Engineer: The target is the flagellar secretion chaperone FliS: MNSAMEYRRVEINTSDKVRIVSLLYDGAISFMRMALQGIEDGDIVSKGLYIGKATSIVGELSSSLDMETGGEISPNLKRLYDFILDRLFHANMRNDRDAMDVAIKVLDVLRDAWKDIEKNQHCRPAVEGRPLGMGVRV

The starting nanobody, numbered sequentially along its chain, is: EVQLVESGGGLVQAGGSLRLSCAASGSIILTVISRWYRQAPGKQRELVASIDLLGNTNYVDSVKGRFTISRDNAENTLYLQMNSLKPEDTAVYYCWDAILTGRLSSYWGQGTQVTVSS

Backbone model:
């Protein structure tokens, strides 16, 4: 019944959503680079910590797209996120620097595309649905 | 569920210092952005300072050089160090966090009063 909800959570507004997604990309890449350094240093604790953080970020990005009911582009983007998650898993299990490098490169491409969307949002004359990658509107 | 609780407010003489804290409780995977806002009586709430997960900070011009925002990620606690306080800093201060739990959402604290007397 009523439950709903008293909770102190507030829906994130549209401009914050776009900025936050950009920060999630930046954060995930930064954590992946820190994990890569952990692999190079033989620091298993640091590697695991930062891969865990990167994995959580990519998982949230992927889940937000699932909830958005996107078109054909959304399934392609979800496939890229799943690929990144797979590379992170292998980087963690095998200390595989190449898997990590690939994950970083793919995510870097997505980040650049998202930053273009962020710039266009500041210049757009009207607001409405978001470009590809704006799965956070839920 | 996440709850944000501010503390550290109070009455202080002009030129004094206060340190505000905002403790976040609950199952938090990651805090993406943290902000302090303030609202003086009869005025709109205004952004004071922000810090993001990369450590980048921003401040409103009226507090630059006097206020410092920081965050302790291990304790999920946001801070605002307020030095050289002025009567115009008098307001209720609110923390705001964008937090990843199972979904990404934003949260407000209930506020803490800061009063700077001359």

Analyst: All structures and binding outcomes here are computed predictions, with nothing measured experimentally.

Engineer: What does S to N at position 106, in the binder's CDR3, do?

Analyst: It is predicted to diminish binding. S106 hydrogen-bonds to the backbone of target V10. The mutant cannot be placed reliably, so the cause is uncertain, and serine stays.

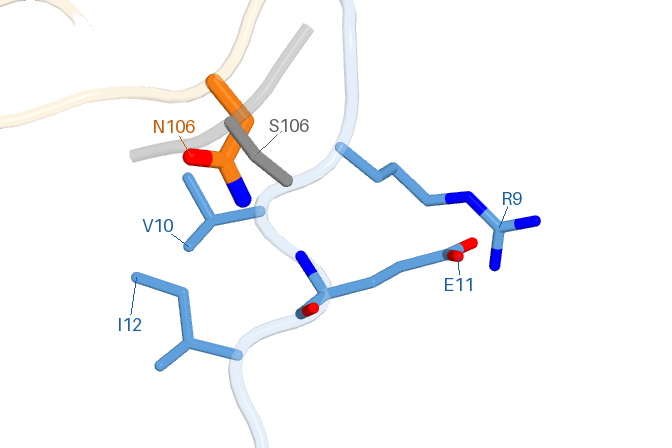
S to N at position 106 near target R9 to I12, with the old side chain gray, the new one orange and target residues blue. Throughout, dashed lines are the polar contacts of just the one model drawn; the text counts only contacts that most of the models share.

Engineer: And L to M at position 53, in CDR2?

Analyst: Predicted binding is stronger. Leucine only grazes target L23 and G27, whereas methionine rests against L23, perhaps helped by its flexibility. This mutant becomes the incumbent, the best so far and the base for further mutations.

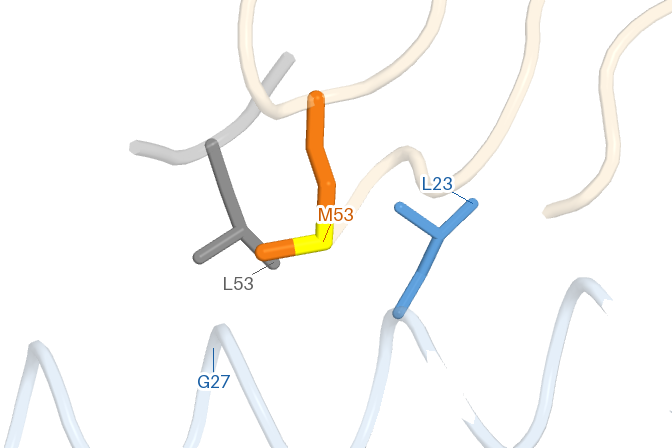
L to M at position 53, beside target L23 and G27.

Engineer: What about V to Y at position 32, in CDR1?

Analyst: That is predicted to be deleterious. Tyrosine keeps valine's contacts with target I20 and L23 and adds L24, but the binder shifts. Its I33 leaves target I20, and its R35 loses a salt bridge to target D16. The ring is probably too bulky, so valine stays.

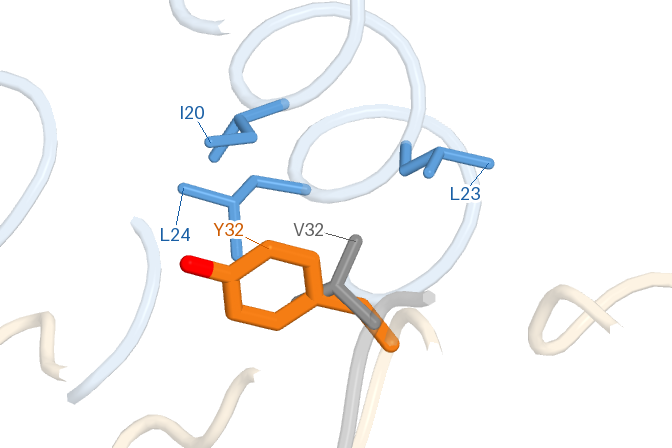
V to Y at position 32, with target I20, L23 and L24.

Engineer: Take three CDR3 mutations together: L to V at position 100, S to D at 105 and Y to T at 107.

Analyst: Predicted binding is weaker, so they are dropped. Binder L100 lay against target I57 and E60, and S105 and Y107 against target R9. The mutant docks differently, with no replacement holding a lasting contact. Their individual effects cannot be separated.

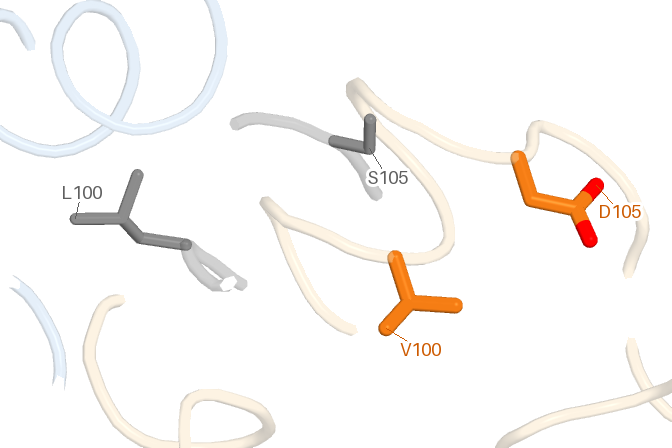
S to D at position 105 and L to V at 100, with the old binder overlaid on the new pose and no target residue close enough to draw.

Engineer: How about I to V at position 29, in CDR1, with S to R at 105?

Analyst: The pair is predicted to boost binding and is carried forward. Valine retains isoleucine's contact with target S56 and adds K53. Arginine trades serine's contact with target R9 for a light brush against E11 and I12. Either mutation could be responsible.

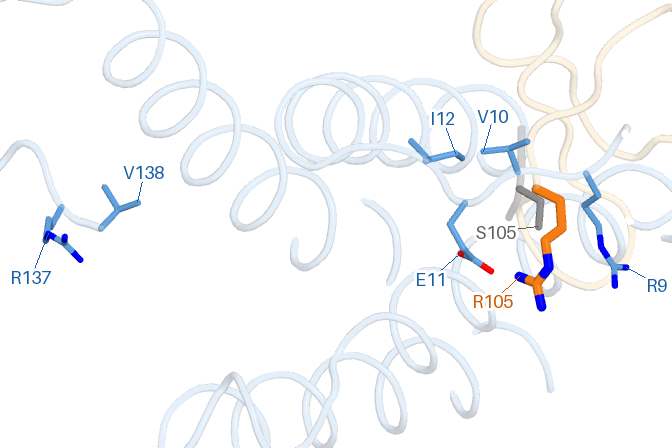
S to R at position 105, near target R9 to I12, R137 and V138.

Engineer: What happens with N to D at position 56, in CDR2?

Analyst: It is predicted to be beneficial, giving a new incumbent. Asparagine only skims target R19, while negatively charged aspartate forms a salt bridge with it. The pose also adjusts, bringing binder M53 against target D26, so the gain may have several sources.

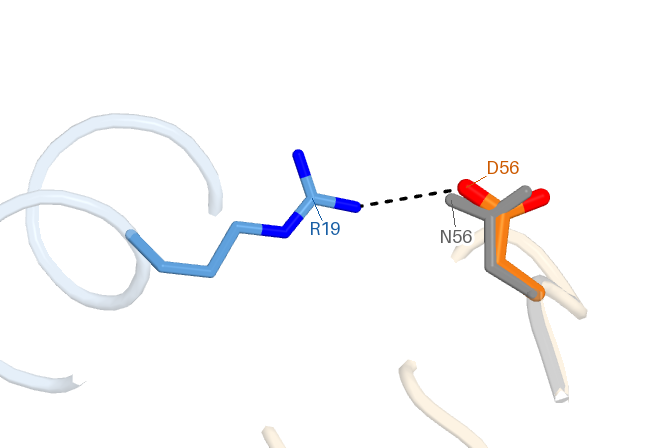
N to D at position 56 beside target R19, with the old binder overlaid on the new pose.

Engineer: And D to Q at position 52, also in CDR2?

Analyst: Predicted binding is much weaker. Binder D52 forms a salt bridge with target R19 and touches L23. Glutamine touches both but has no charge, and new CDR1 contacts apparently cannot replace the ion pair. Aspartate stays.

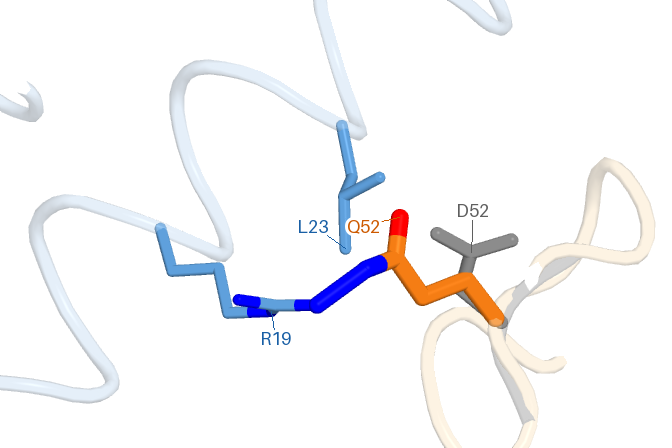
D to Q at position 52 near target R19 and L23, with the old binder overlaid on the new pose.

Engineer: What about R to V at position 35, in CDR1?

Analyst: It is predicted to diminish binding sharply and is rejected. Arginine pairs with target D16. Short, uncharged valine makes no stable contact and the binder moves, suggesting that the salt bridge helps position it.

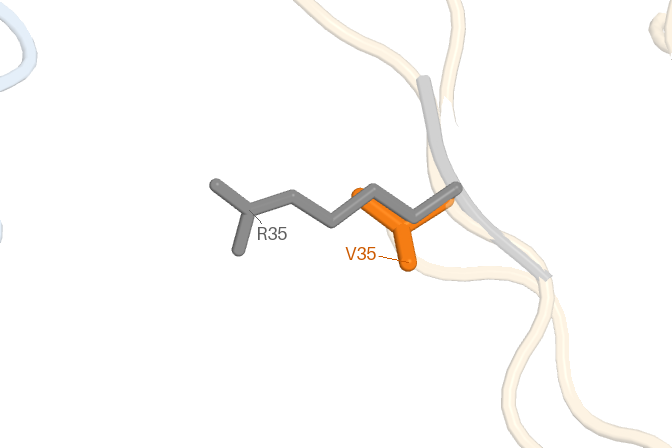
R to V at position 35, with the old binder overlaid on the new pose and no target residue within drawing range.

Engineer: Suppose CDR3 takes G to K at position 102 and L to N at 104.

Analyst: Together they are predicted to be strongly deleterious, and neither is kept. Lysine, like glycine, only brushes target E60. Binder L104 lay against target I20 and E60, with a backbone hydrogen bond to E60, but asparagine just grazes S64 and V138. Binder V29 also loses its contacts. Removing leucine is a plausible, unisolated cause.

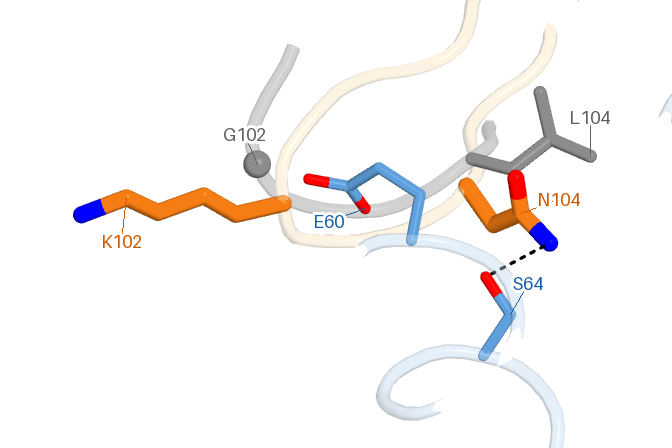
L to N at position 104 and G to K at 102 near target E60 and S64, with the old binder overlaid on the new pose.

Engineer: And V to Q at position 29?

Analyst: That is predicted to be neutral, so valine remains. Glutamine gives up target K53 and scarcely reaches S56, and binder D52 loses its salt bridge. New contacts from binder L30 and V32, to target I57 and L24 respectively, may compensate.

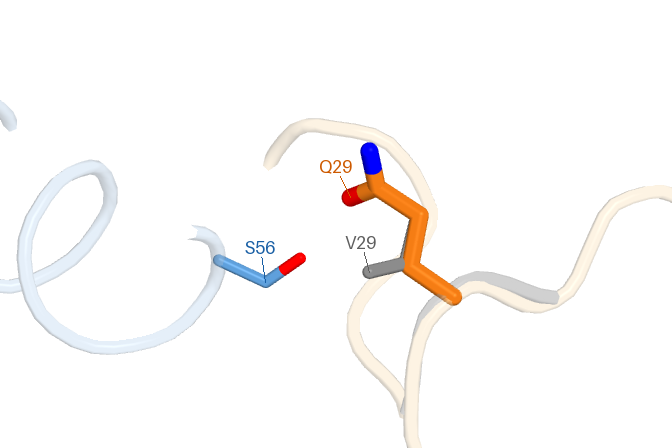
V to Q at position 29 near target S56, with the old binder overlaid on the new pose.

Engineer: What of V to G at position 29, L to F at 30 and L to V at 100?

Analyst: Predicted binding is far weaker, and the incumbent stands. Glycine loses target K53 and S56. Position 30 swaps target F31 for S56 and E60, while position 100 swaps I57 for L24. Binder D56 also loses its salt bridge. The combined size changes seem to unsettle the fit.

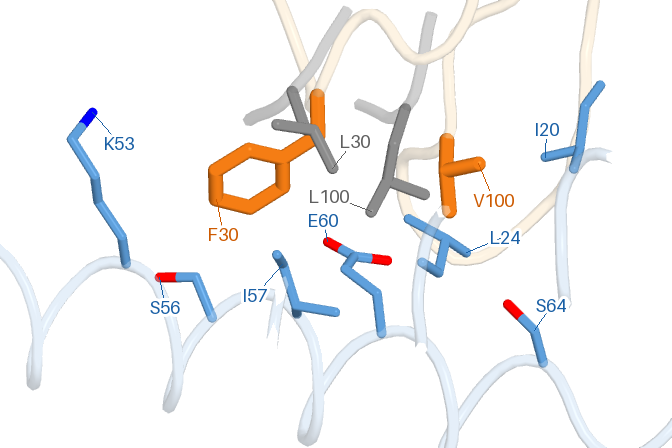
L to F at position 30 and L to V at 100 near target I20, L24, K53, S56, I57, E60 and S64, with the old binder overlaid on the new pose.

Engineer: Consider I to L at position 33, L to F at 54 and L to Y at 100.

Analyst: This set is predicted to diminish binding greatly and is discarded. Positions 33 and 54 keep target L23, the first adding R19 and the second D26 and G27. Tyrosine trades target I57 for S56. However, binder V29 loses its contacts and M53 leaves target D26, so the extra bulk may displace neighbours.

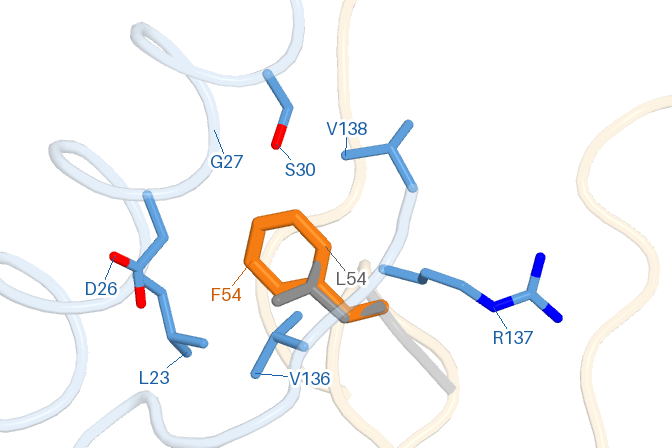
L to F at position 54 near target L23, D26, G27, S30 and V136 to V138, with the old binder overlaid on the new pose.

Engineer: What does A to L at position 98, in CDR3, do?

Analyst: Predicted binding is stronger, making this the incumbent. Alanine has no persistent contact, whereas leucine reaches target I20 as the pose adjusts. It probably covers hydrophobic surface beyond alanine's reach.

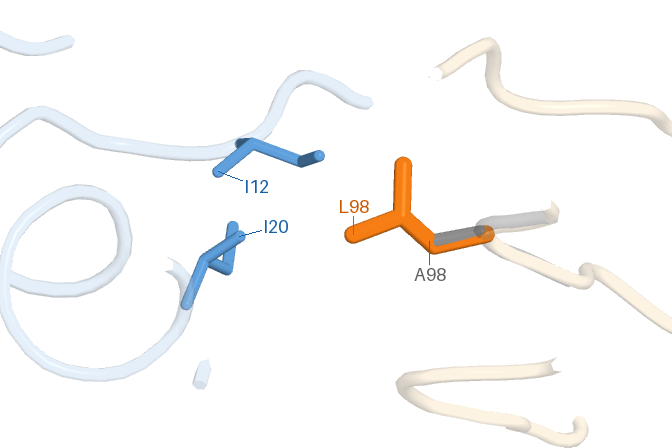
A to L at position 98 near target I12 and I20, with the old binder overlaid on the new pose.

Engineer: And R to Y at position 35?

Analyst: It is predicted to be deleterious, so arginine stays. Like valine, tyrosine loses the salt bridge to target D16 and finds no lasting substitute. Size alone apparently cannot stand in for the charge.

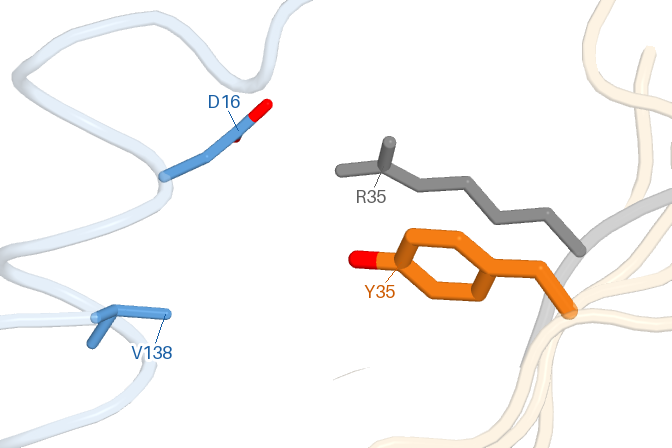
R to Y at position 35, with target D16 and V138.

Engineer: How about D to I at position 52 with L to E at 100?

Analyst: Predicted binding is much weaker, and both are dropped. Binder D52 paired with target R19, and L100 lay against target S56, I57 and E60. No dependable pose emerges, so the lost ion pair and repulsion from E60 are only possible explanations.

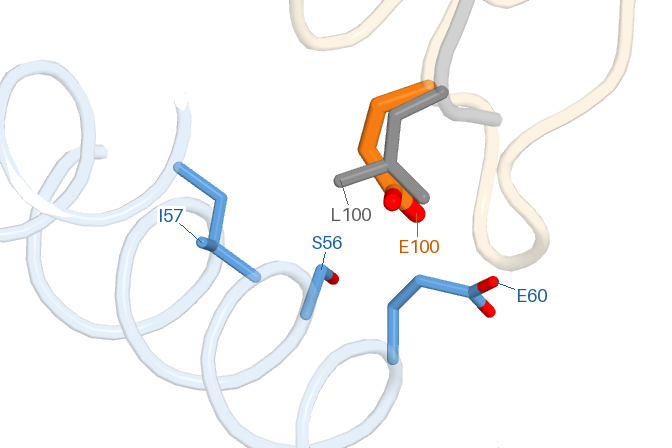
L to E at position 100 near target S56, I57 and E60, with the mutant overlaid on the earlier pose.

Engineer: What about L to N at position 54 and N to D at 58, in CDR2, plus T to G at 101, in CDR3?

Analyst: The trio is predicted to boost binding and becomes the incumbent. Position 54 exchanges a hydrophobic contact with target L23 for a hydrogen bond to D26. Positions 58 and 101 have no stable contact before or after, but the pose shifts, so asparagine cannot take sole credit.

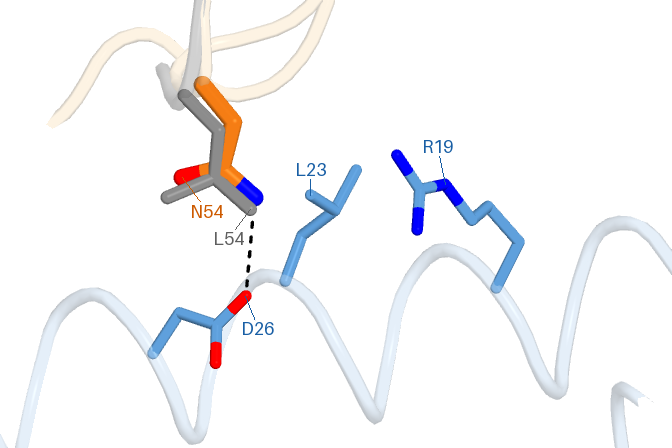
L to N at position 54, with target R19, L23 and D26.

Engineer: And D to Q at position 56?

Analyst: Predicted binding is essentially unchanged, and aspartate is retained. Glutamine only skims target R19, so that salt bridge appears dispensable in this design. The contacts do not show why.

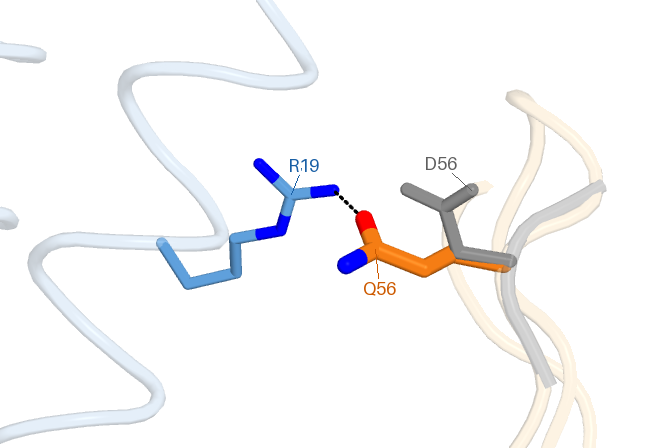
D to Q at position 56, beside target R19.

Engineer: What about M to N at position 53?

Analyst: It is predicted to be neutral, so methionine stays. Asparagine loses target D26 but still touches L23 and hydrogen-bonds to its backbone, which may balance the loss.

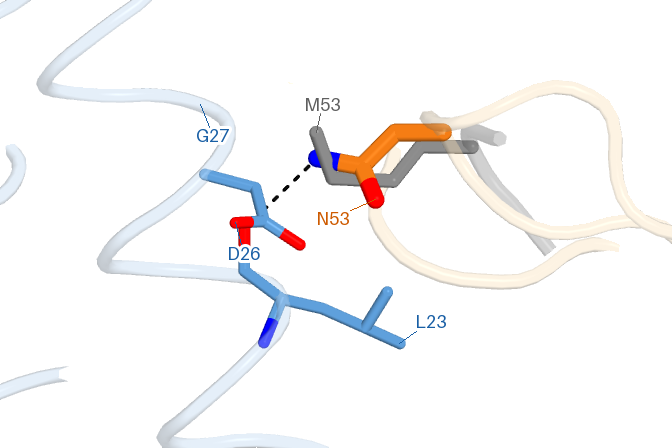
M to N at position 53, with target L23, D26 and G27.

Engineer: Which design is best overall?

Analyst: The incumbent carrying V29, M53, N54, D56, D58, L98, G101 and R105. Its predicted binding is far stronger than the starting design's, and its interface is modelled with confidence.

Its sequence is: EVQLVESGGGLVQAGGSLRLSCAASGSIVLTVISRWYRQAPGKQRELVASIDMNGDTDYVDSVKGRFTISRDNAENTLYLQMNSLKPEDTAVYYCWDLILGGRLRSYWGQGTQVTVSS

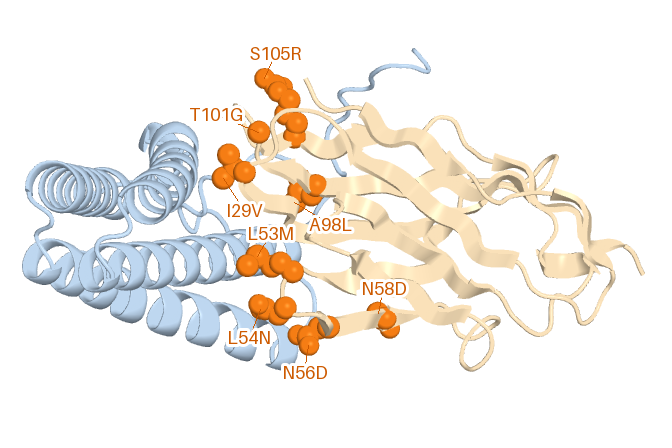
The final complex, with the target pale blue, the binder pale orange and side chains that differ from the start as orange spheres.

Engineer: What does this target want from a binder?

Analyst: The predictions favor hydrophobic side chains of moderate size on the target's helices: binder V32, I33 and M53 on L23, L98 on I20, L30 on F31, and L100 and L104 around E60. Position 53 also accepts asparagine, and position 29 takes valine or glutamine.

Around that core, they favor complementary polar groups. Binder D52 and D56 pair with target R19, though position 56 tolerates glutamine. Binder N54 hydrogen-bonds to target D26, and binder R103 pairs with E60. Arginine is preferred at 35, although its bridge to target D16 is not among the final contacts.

They argue against tyrosine at 32, asparagine at 106, and removing the charge at 35 or 52. Replacing leucine at 100 or 104 also looks risky, though that evidence comes only from combined mutations.